# Working on a minibinder for Hydra POP5

Our target was POP5 from Hydra vulgaris, a protein subunit of the RNA-processing enzymes ribonuclease P and MRP. The site combined a largely greasy helical surface with neighbouring strands and a polar loop. Everything you'll hear about structures and outcomes came from a model's predictions, not from experiments.

The target sequence, which may be one domain of the protein: MVRKKQRYFVVEIIYEDNKVDLNLSREDIFRAIRLSIQDLYGDYGIGAFSLNLFVKYVNPYTKLFFVQAPREYQIIIRACLTFIKMLRNRLCILNCIYVAATIKSAEVFLLKRDKETLRALYKNCKNVSERAKIMEFTKKQNLDVLNDLL

The starting binder, 70 residues long: GRREELREFFRRILFDEVREEEEEIIRRVRRRFRRREDEDDDEDEEELLRAIKELQEKKIRYFRILQRLL

Folding the sequences together gives this model.
Amino acid sequence: MVRKKQRYFVVEIIYEDNKVDLNLSREDIFRAIRLSIQDLYGDYGIGAFSLNLFVKYVNPYTKLFFVQAPREYQIIIRACLTFIKMLRNRLCILNCIYVAATIKSAEVFLLKRDKETLRALYKNCKNVSERAKIMEFTKKQNLDVLNDLL
Amino acid sequence: GRREELREFFRRILFDEVREEEEEIIRRVRRRFRRREDEDDDEDEEELLRAIKELQEKKIRYFRILQRLL
Repeated sequence: MVRKKQRYFVVEIIYEDNKVDLNLSREDIFRAIRLSIQDLYGDYGIGAFSLNLFVKYVNPYTKLFFVQAPREYQIIIRACLTFIKMLRNRLCILNCIYVAATIKSAEVFLLKRDKETLRALYKNCKNVSERAKIMEFTKKQNLDVLNDLL
Repeated sequence: GRREELREFFRRILFDEVREEEEEIIRRVRRRFRRREDEDDDEDEEELLRAIKELQEKKIRYFRILQRLL
């Protein structure tokens, strides 16, 4: 059995109001992608593509996630992301900012970007309570690797 | 209020400005999905990827305008 070559699409979430949505989940994103596939390709596309897509590393503070999919899905992934207009009833743009051939390369890019974003969030926090919430979230999401890289 | 009406107005402008370009890309994406493997895939793929990226960059520019409205 020949294993399909994978690609890892790092995606930025840009909200209309720039506010964080702490309730955003992998399921929310996957459902939006699945609906976009159905709009573009119908039920056949759902059957052909949806079992090979995985949403990972959702970080609502940094507004990043990535999608693991076979290499041949690049047009499909970029098109589907472009036509998603909302997540959890909030107007947004999903922008693919990096495509990696290995999961390690995607993780390194994501960690660098998350580190820069988290530093900016900490610097601009107005109070200790908000900083504590961000810190607790990073620990709960098992992002200790990000903290070690500081 | 008046601020929210202004935001709705600019959202409509954003969607109208990109509508025709979105429809063209949808047609190209669907056509590629149906196409057989032995046609000019590499060049067409690069052009389609570029068109998708350009559309997304245009949408982001309009989104910046919305983000600055109160």

The binder laid two helices across the site, meeting the target's helices around Leu40, Ile75 and Phe83 and its strands around Ile14 and Ile93. At each step, a script swapped one or two binder residues in the best design so far, which I'll call the template.

## Ile25→Phe and Leu49→Ile

We began with a swap in each helix. Ile25 had rested on the target's Phe83, and Leu49 on its Gln74 and Ile75. The pair was probably neutral for predicted binding, so the template stayed. Both positions kept their partners, while Phe25 added target Ala79 and Ile49 added target Arg78. Apparently, these greasy positions had room for other shapes.

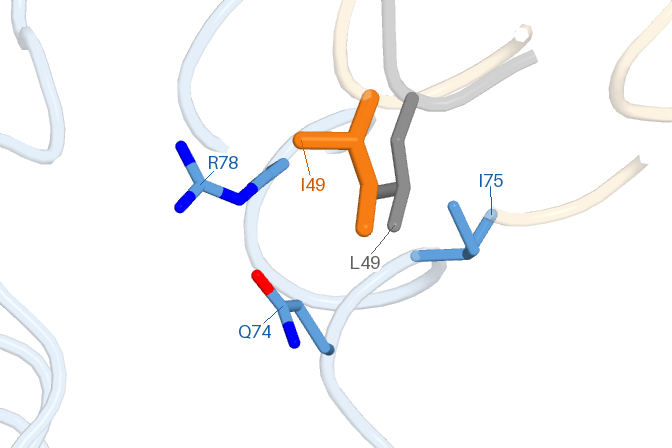
Leu49→Ile beside target Gln74, Ile75 and Arg78, with the old side chain gray, the new one orange and target residues blue. The close-ups each come from a single predicted structure, whose polar contacts are dashed; the text goes by what most predictions agree on, which may be fewer bonds.

## Gln56→Glu

Gln56, in the second helix, had touched target Thr82 and Ile93 and hydrogen-bonded to the backbone of Leu94. The variant was predicted to bind about as strongly, and we kept the template. Glutamate gave up Ile93 and Leu94, but formed a salt bridge with target Arg78 and a hydrogen bond with Thr82. That looked like an even trade.

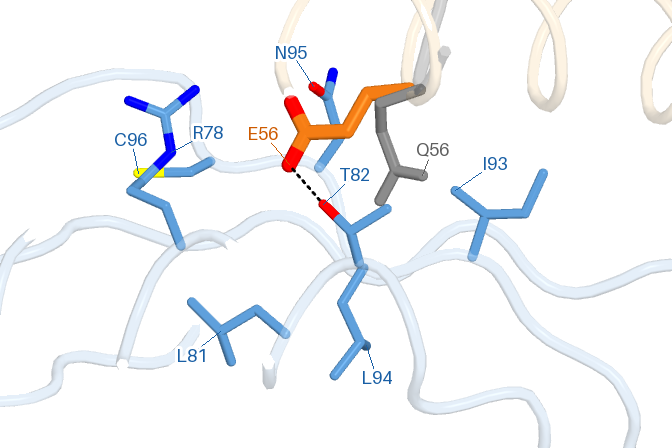
Gln56→Glu near target Arg78, Thr82, Ile93 and Leu94.

## Phe33→Tyr and Lys53→Ala

Phe33, in the first helix, had sat among the target's aromatic Tyr41, Tyr44 and Phe49. Lys53 had leaned on target Arg78, one positive charge beside another. In the model, these swaps appeared neutral, and neither was kept. Tyr33 exchanged Phe49 for target Ile76, and Ala53 had no lasting partner. Any relief from repulsion may have been offset by lost packing.

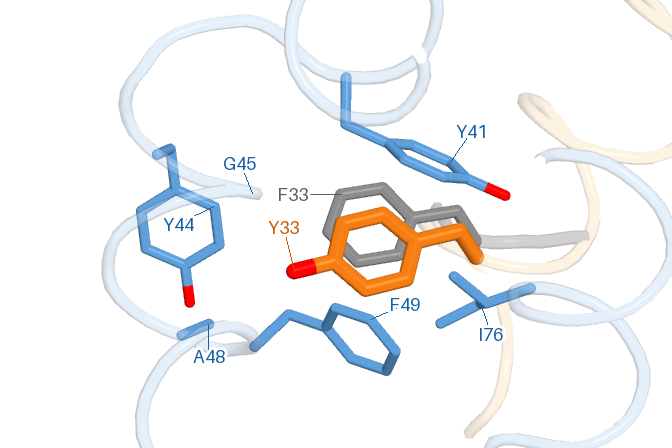
Phe33→Tyr among target Tyr41, Tyr44, Phe49 and Ile76.

## Arg7→Lys

Arg7, early in the first helix, had made no consistent contact with the target. The computed verdict was neutral, leaving the template alone. Lysine stayed out of contact too, and keeping the same charge away from the interface presumably changed little.

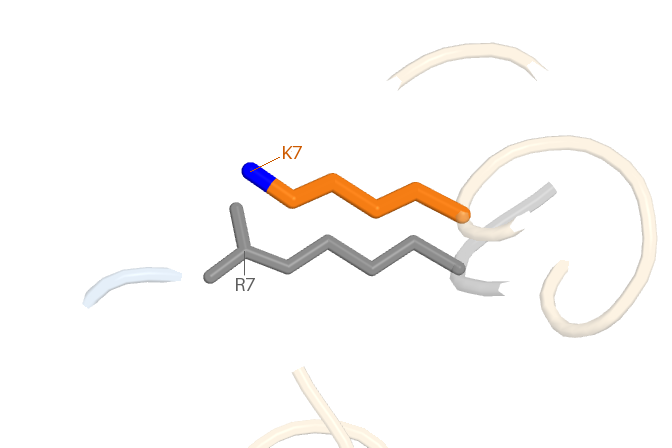
Arg7→Lys, with no target residue near enough to draw.

## Ile60→Val

Ile60, in the second helix, had lain across the target's strands at Ile14, Ile93 and Asn95. For this binder, valine was predicted to make little difference, and it wasn't adopted. The shorter side chain lost Ile93, but the binder's Lys59 picked that residue up, perhaps compensating.

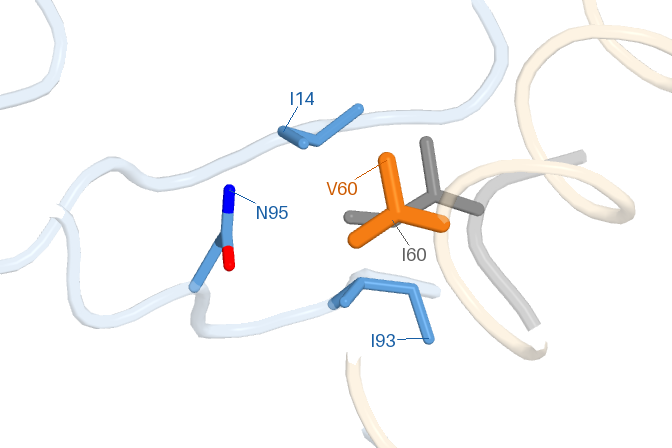
Ile60→Val against target Ile14, Ile93 and Asn95.

## Phe63→Leu

One turn along, Phe63 had covered a broad patch of the target, from Ile14 to Glu16 and from Leu91 to Ile93. The computed change was probably neutral, and the template stood. Leucine reached only Ile14, Glu16 and Ile93. So a smaller hydrophobic group seemed sufficient, despite the ring's wider reach.

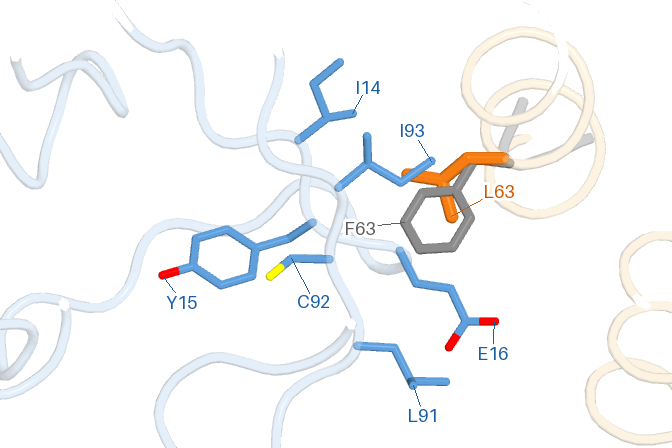
Phe63→Leu beside target Ile14, Glu16, Leu91 and Ile93.

## Gln67→Arg

Gln67, late in the second helix, had hydrogen-bonded to the target's Tyr15 backbone and to Asn18, and touched Glu16. The arginine variant was expected to bind about equally well, so we left it behind. It bonded to the backbones of Tyr15 and Glu16 and rested on Asn18. One hydrogen-bond donor had plausibly stood in for another.

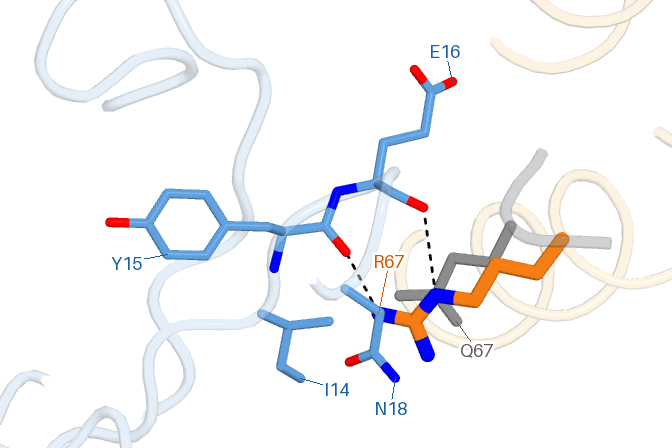
Gln67→Arg near target Tyr15, Glu16 and Asn18.

## Ile60→Ala

We returned to Ile60 and its hold on target Ile14, Ile93 and Asn95. By the calculation, alanine appeared neutral, and the template remained. Ala60 touched only Asn95. As with valine, the binder's Lys59 reached target Ile93 and its Arg64 paired with target Glu12, so neighbours may have made up for the missing bulk.

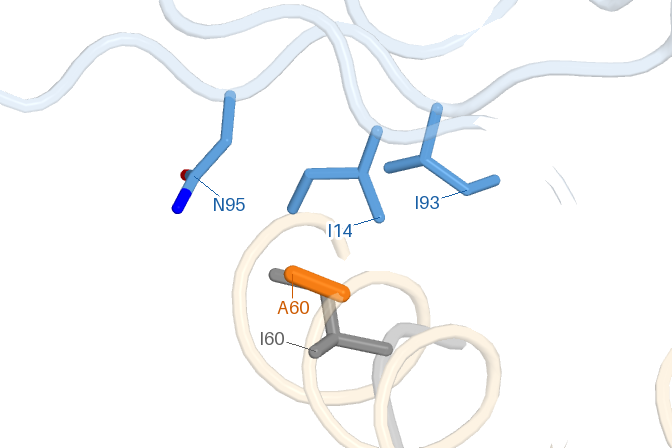
Ile60→Ala facing target Ile14, Ile93 and Asn95.

## Phe33→Tyr

This time Phe33, with its contacts to target Tyr41, Tyr44 and Phe49, was swapped alone. The predicted verdict was a tie, and phenylalanine stayed. Tyrosine kept all three partners and added a hydrogen bond to Tyr44. Such a bond may merely replace one with water, which could explain the lack of gain.

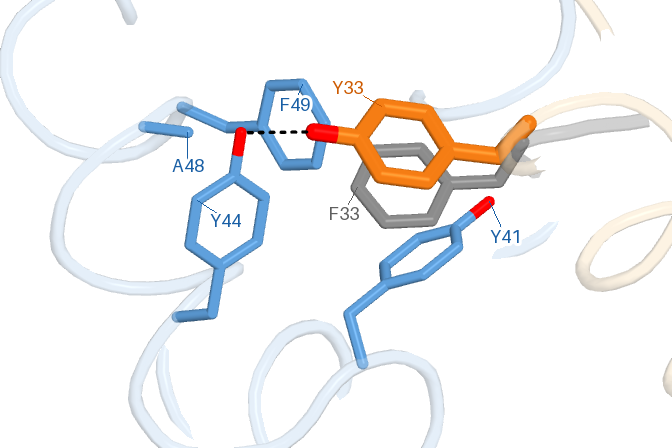
Phe33→Tyr with target Tyr41, Tyr44 and Phe49.

## Ile26→Arg and Phe33→His

Both swaps fell in the first helix. Ile26 had lain against target Leu40 and Phe83, and Phe33 against the aromatic cluster. For this binder, the pair helped predicted binding, and it became the new template.

Arg26 kept both partners, as arginine's long hydrocarbon stem allows, while His33 kept Tyr41 and Phe49 but left Tyr44. The binder's Val29 moved from target Ala79 to Leu40 and Ile75, and its Arg30 settled on Leu40. Perhaps the helix sat better, but we couldn't credit either swap alone.

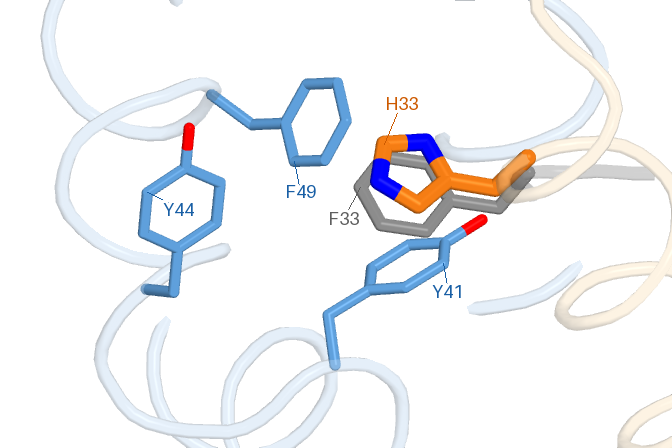
Phe33→His beside target Tyr41, Tyr44 and Phe49.

## Arg32→Lys and Leu48→Ala

Arg32 and Leu48 had approached target Ile75 from different helices. The model rated the pair as probably neutral, so neither was carried forward. Lys32 lost its contact, though little Ala48 still reached Ile75. With other binder residues also around that isoleucine, some of its cover was probably dispensable.

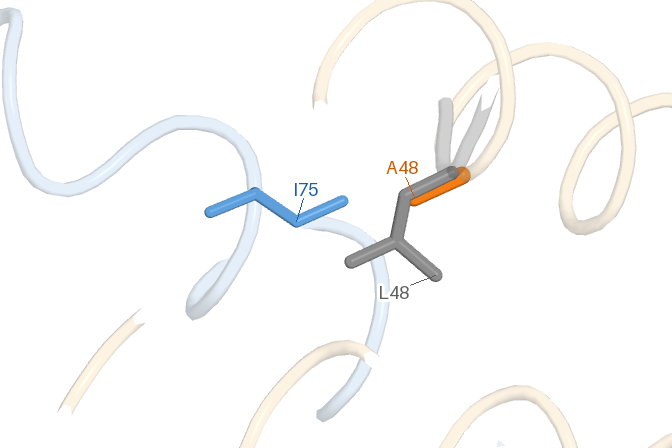
Leu48→Ala next to target Ile75.

## His33→Ile

His33 had been touching target Tyr41 and Phe49. The isoleucine variant was predicted to bind about as strongly, and histidine stayed. Ile33 lay against target Leu40, Tyr41 and Ile76, suggesting that, with Arg26 present, this position didn't need a ring.

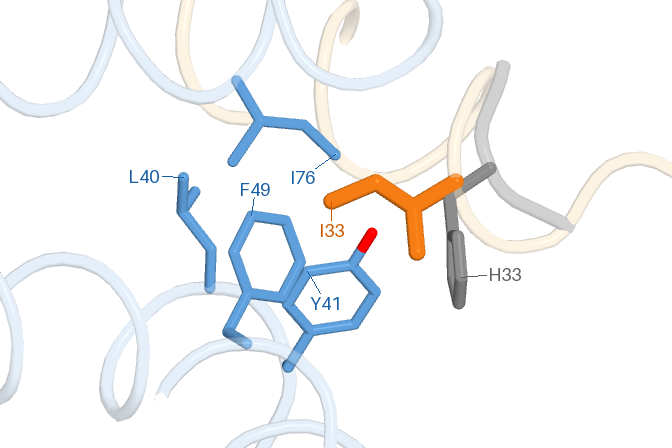
His33→Ile among target Leu40, Tyr41, Phe49 and Ile76.

## Glu22→Tyr and Leu66→Ile

Glu22, in the first helix, had rested on target Phe83 and formed a salt bridge with Lys85. Leu66, in the second, had touched target Glu16. In the model, the pair appeared to compromise binding, and we kept the template.

Ile66 still met Glu16, while Tyr22 lay on target Ala79 and Phe83 without the salt bridge. The binder's Ile25 and Arg26 both lost Phe83, and Arg26 lost Leu40 as its Arg19 moved in. That rearrangement made position 22 the likelier cause, though it wasn't tested alone.

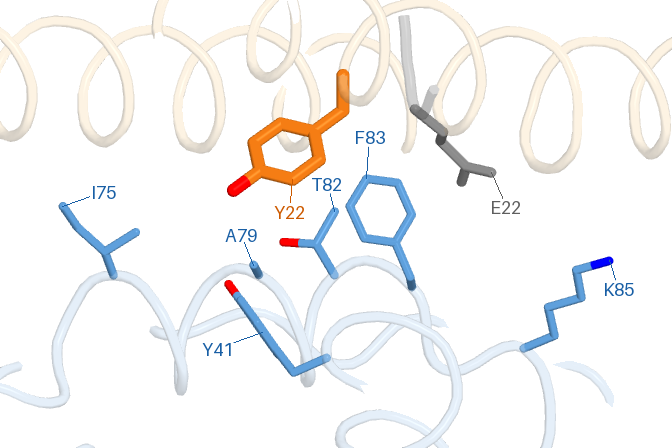
Glu22→Tyr near target Ala79, Phe83 and Lys85.

## Ile25→Leu and Glu45→Arg

Ile25 had pressed on target Phe83, and Glu45, in the second helix, on target Ile75. The computed verdict was neutral, with no change of template. Both replacements kept those partners. Even reversing the charge was tolerated, presumably because an isoleucine offers nothing for either charge to pair with.

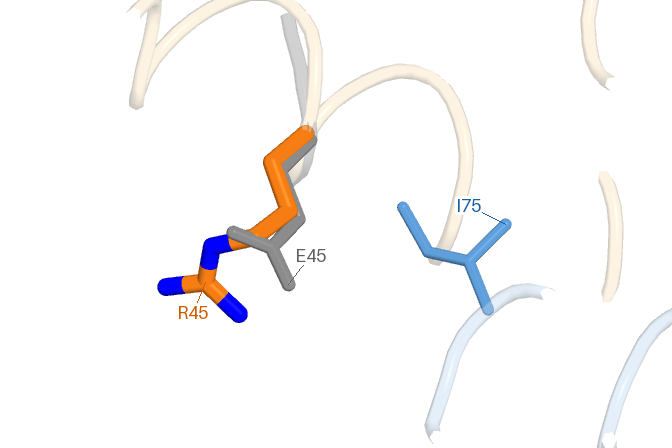
Glu45→Arg beside target Ile75.

## Glu22→Ile and Arg30→Met

Glu22 had bridged to target Lys85 while touching Phe83. Arg30, two turns along, had touched target Leu40 and hydrogen-bonded to the backbones of Asp39 and Leu40. For this binder, the swaps hindered predicted binding and were dropped.

Ile22 still met Phe83 and Met30 still met Leu40, but neither greasy side chain could supply the polar bonds. Either loss might have mattered, although this was the second setback that involved removing Glu22.

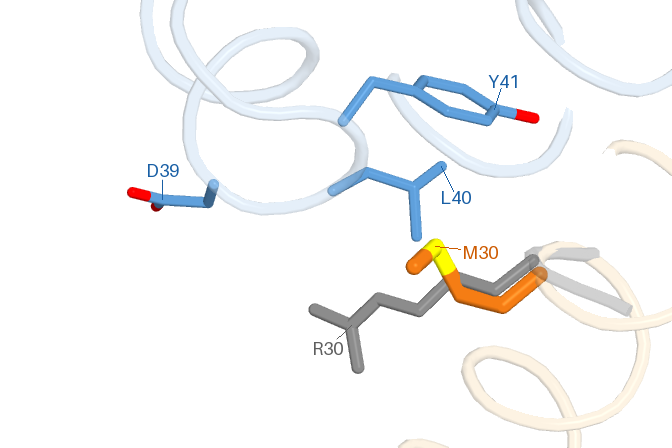
Arg30→Met facing target Asp39, Leu40 and Tyr41.

## Arg11→Val and Leu55→Met

Arg11, in the first helix, had formed a salt bridge with target Glu16 and touched Leu91. Leu55, in the second, had rested on target Thr82. Predicted binding was probably unchanged, and the template stayed. Val11 kept only Leu91, Met55 kept Thr82, and the binder's Arg7 moved against Glu16. This salt bridge therefore seemed dispensable, perhaps because another arginine was nearby.

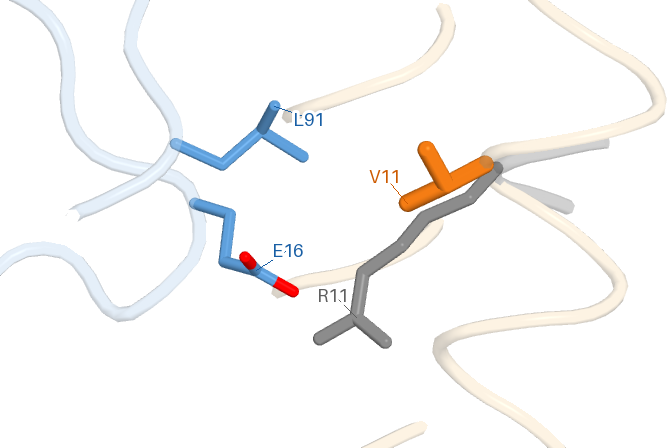
Arg11→Val near target Glu16 and Leu91.

## Leu49→Met

Leu49, in the second helix, had sat against target Gln74 and Ile75. The methionine variant was expected to bind about as well, and we retained leucine. Met49 added target Arg78, just as isoleucine had earlier. Several medium-sized hydrophobic side chains seemed to serve equally here.

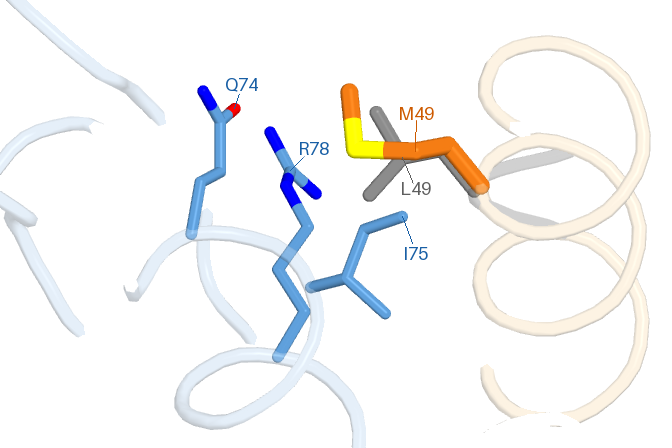
Leu49→Met against target Gln74, Ile75 and Arg78.

## Leu70→Asn

Leu70, the binder's C-terminal residue, had lain just beyond the second helix against the target's loop residue Asp17. By the calculation, asparagine appeared to boost binding, and the variant became the template.

Asn70 kept that contact and added a hydrogen bond to the Asp17 backbone. This was a single swap, so the credit was its own. A small amide probably suited the polar loop better than a greasy leucine.

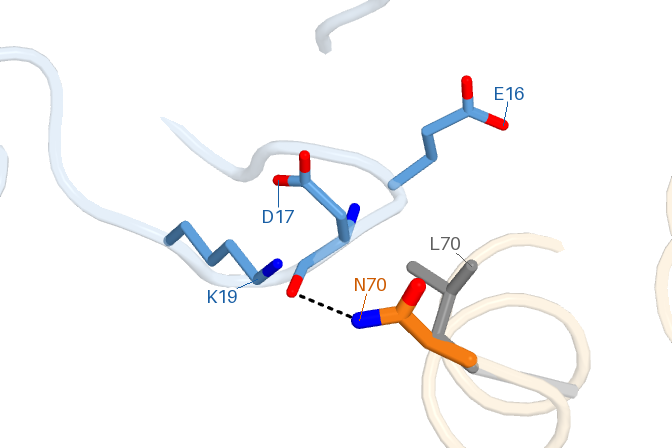
Leu70→Asn beside target Glu16, Asp17 and Lys19.

## His33→Ile with Asn70 in place

In this template, His33 had touched only target Tyr41. The predicted verdict on isoleucine was neutral, so histidine remained. Ile33 again met target Leu40, Tyr41 and Ile76, while the binder's Arg26 again lost Leu40. The gains and losses may simply have balanced.

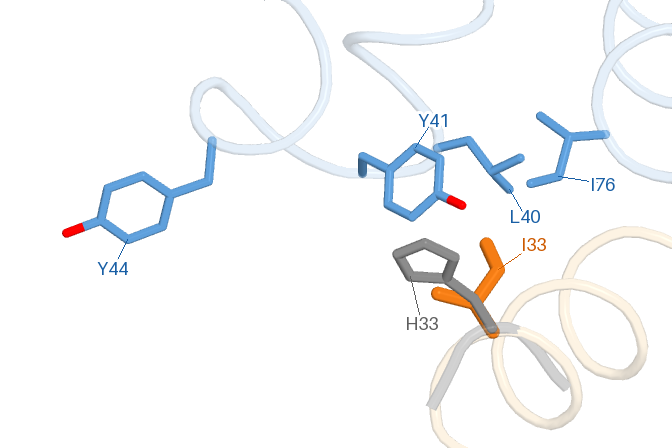
His33→Ile among target Leu40, Tyr41, Tyr44 and Ile76.

## What the predictions favored for POP5

The best design carried Ile26→Arg, Phe33→His and Leu70→Asn. It was predicted to bind better than the start, with a confidently modelled interface.

Its sequence: GRREELREFFRRILFDEVREEEEEIRRRVRRRHRRREDEDDDEDEEELLRAIKELQEKKIRYFRILQRLN

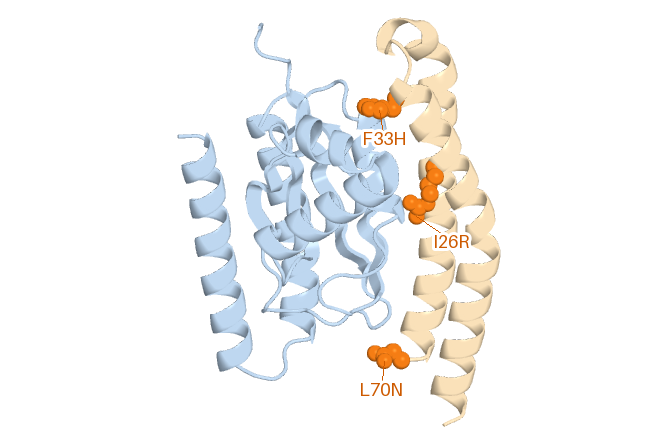
The whole final complex, with the target pale blue, the binder pale orange and side chains that differ from the start as orange spheres.

So what did this target want? The predictions favored a hydrophobic centre with polar bonds around it. Binder positions 25, 29, 48, 49, 52 and 55 covered the target's helical surface around Ile75, Ala79, Thr82 and Phe83, while 15, 60 and 63 covered its strands. Where tested, other nonpolar shapes were tolerated, even smaller ones, and extra packing alone brought no predicted gain. Position 33 accepted a ring or isoleucine against target Tyr41.

Around that centre, the predictions favored asparagine at binder position 70, bonded to the target's Asp17 backbone, and arginine at 26 together with histidine at 33. In the final model, Arg26 also formed a salt bridge with target Asp39. The binder's Gln56, Lys59 and Gln67 supplied further hydrogen bonds to the target's backbone, though glutamate served at 56 and arginine at 67.

The thing to avoid was trading the first helix's polar links at 22 and 30 for uncharged bulk. Both predicted losses removed Glu22, and one also removed Arg30. Neither was tested alone, but the predictions favored keeping an acid facing target Lys85 and a hydrogen-bond donor facing the backbone of target Asp39 and Leu40.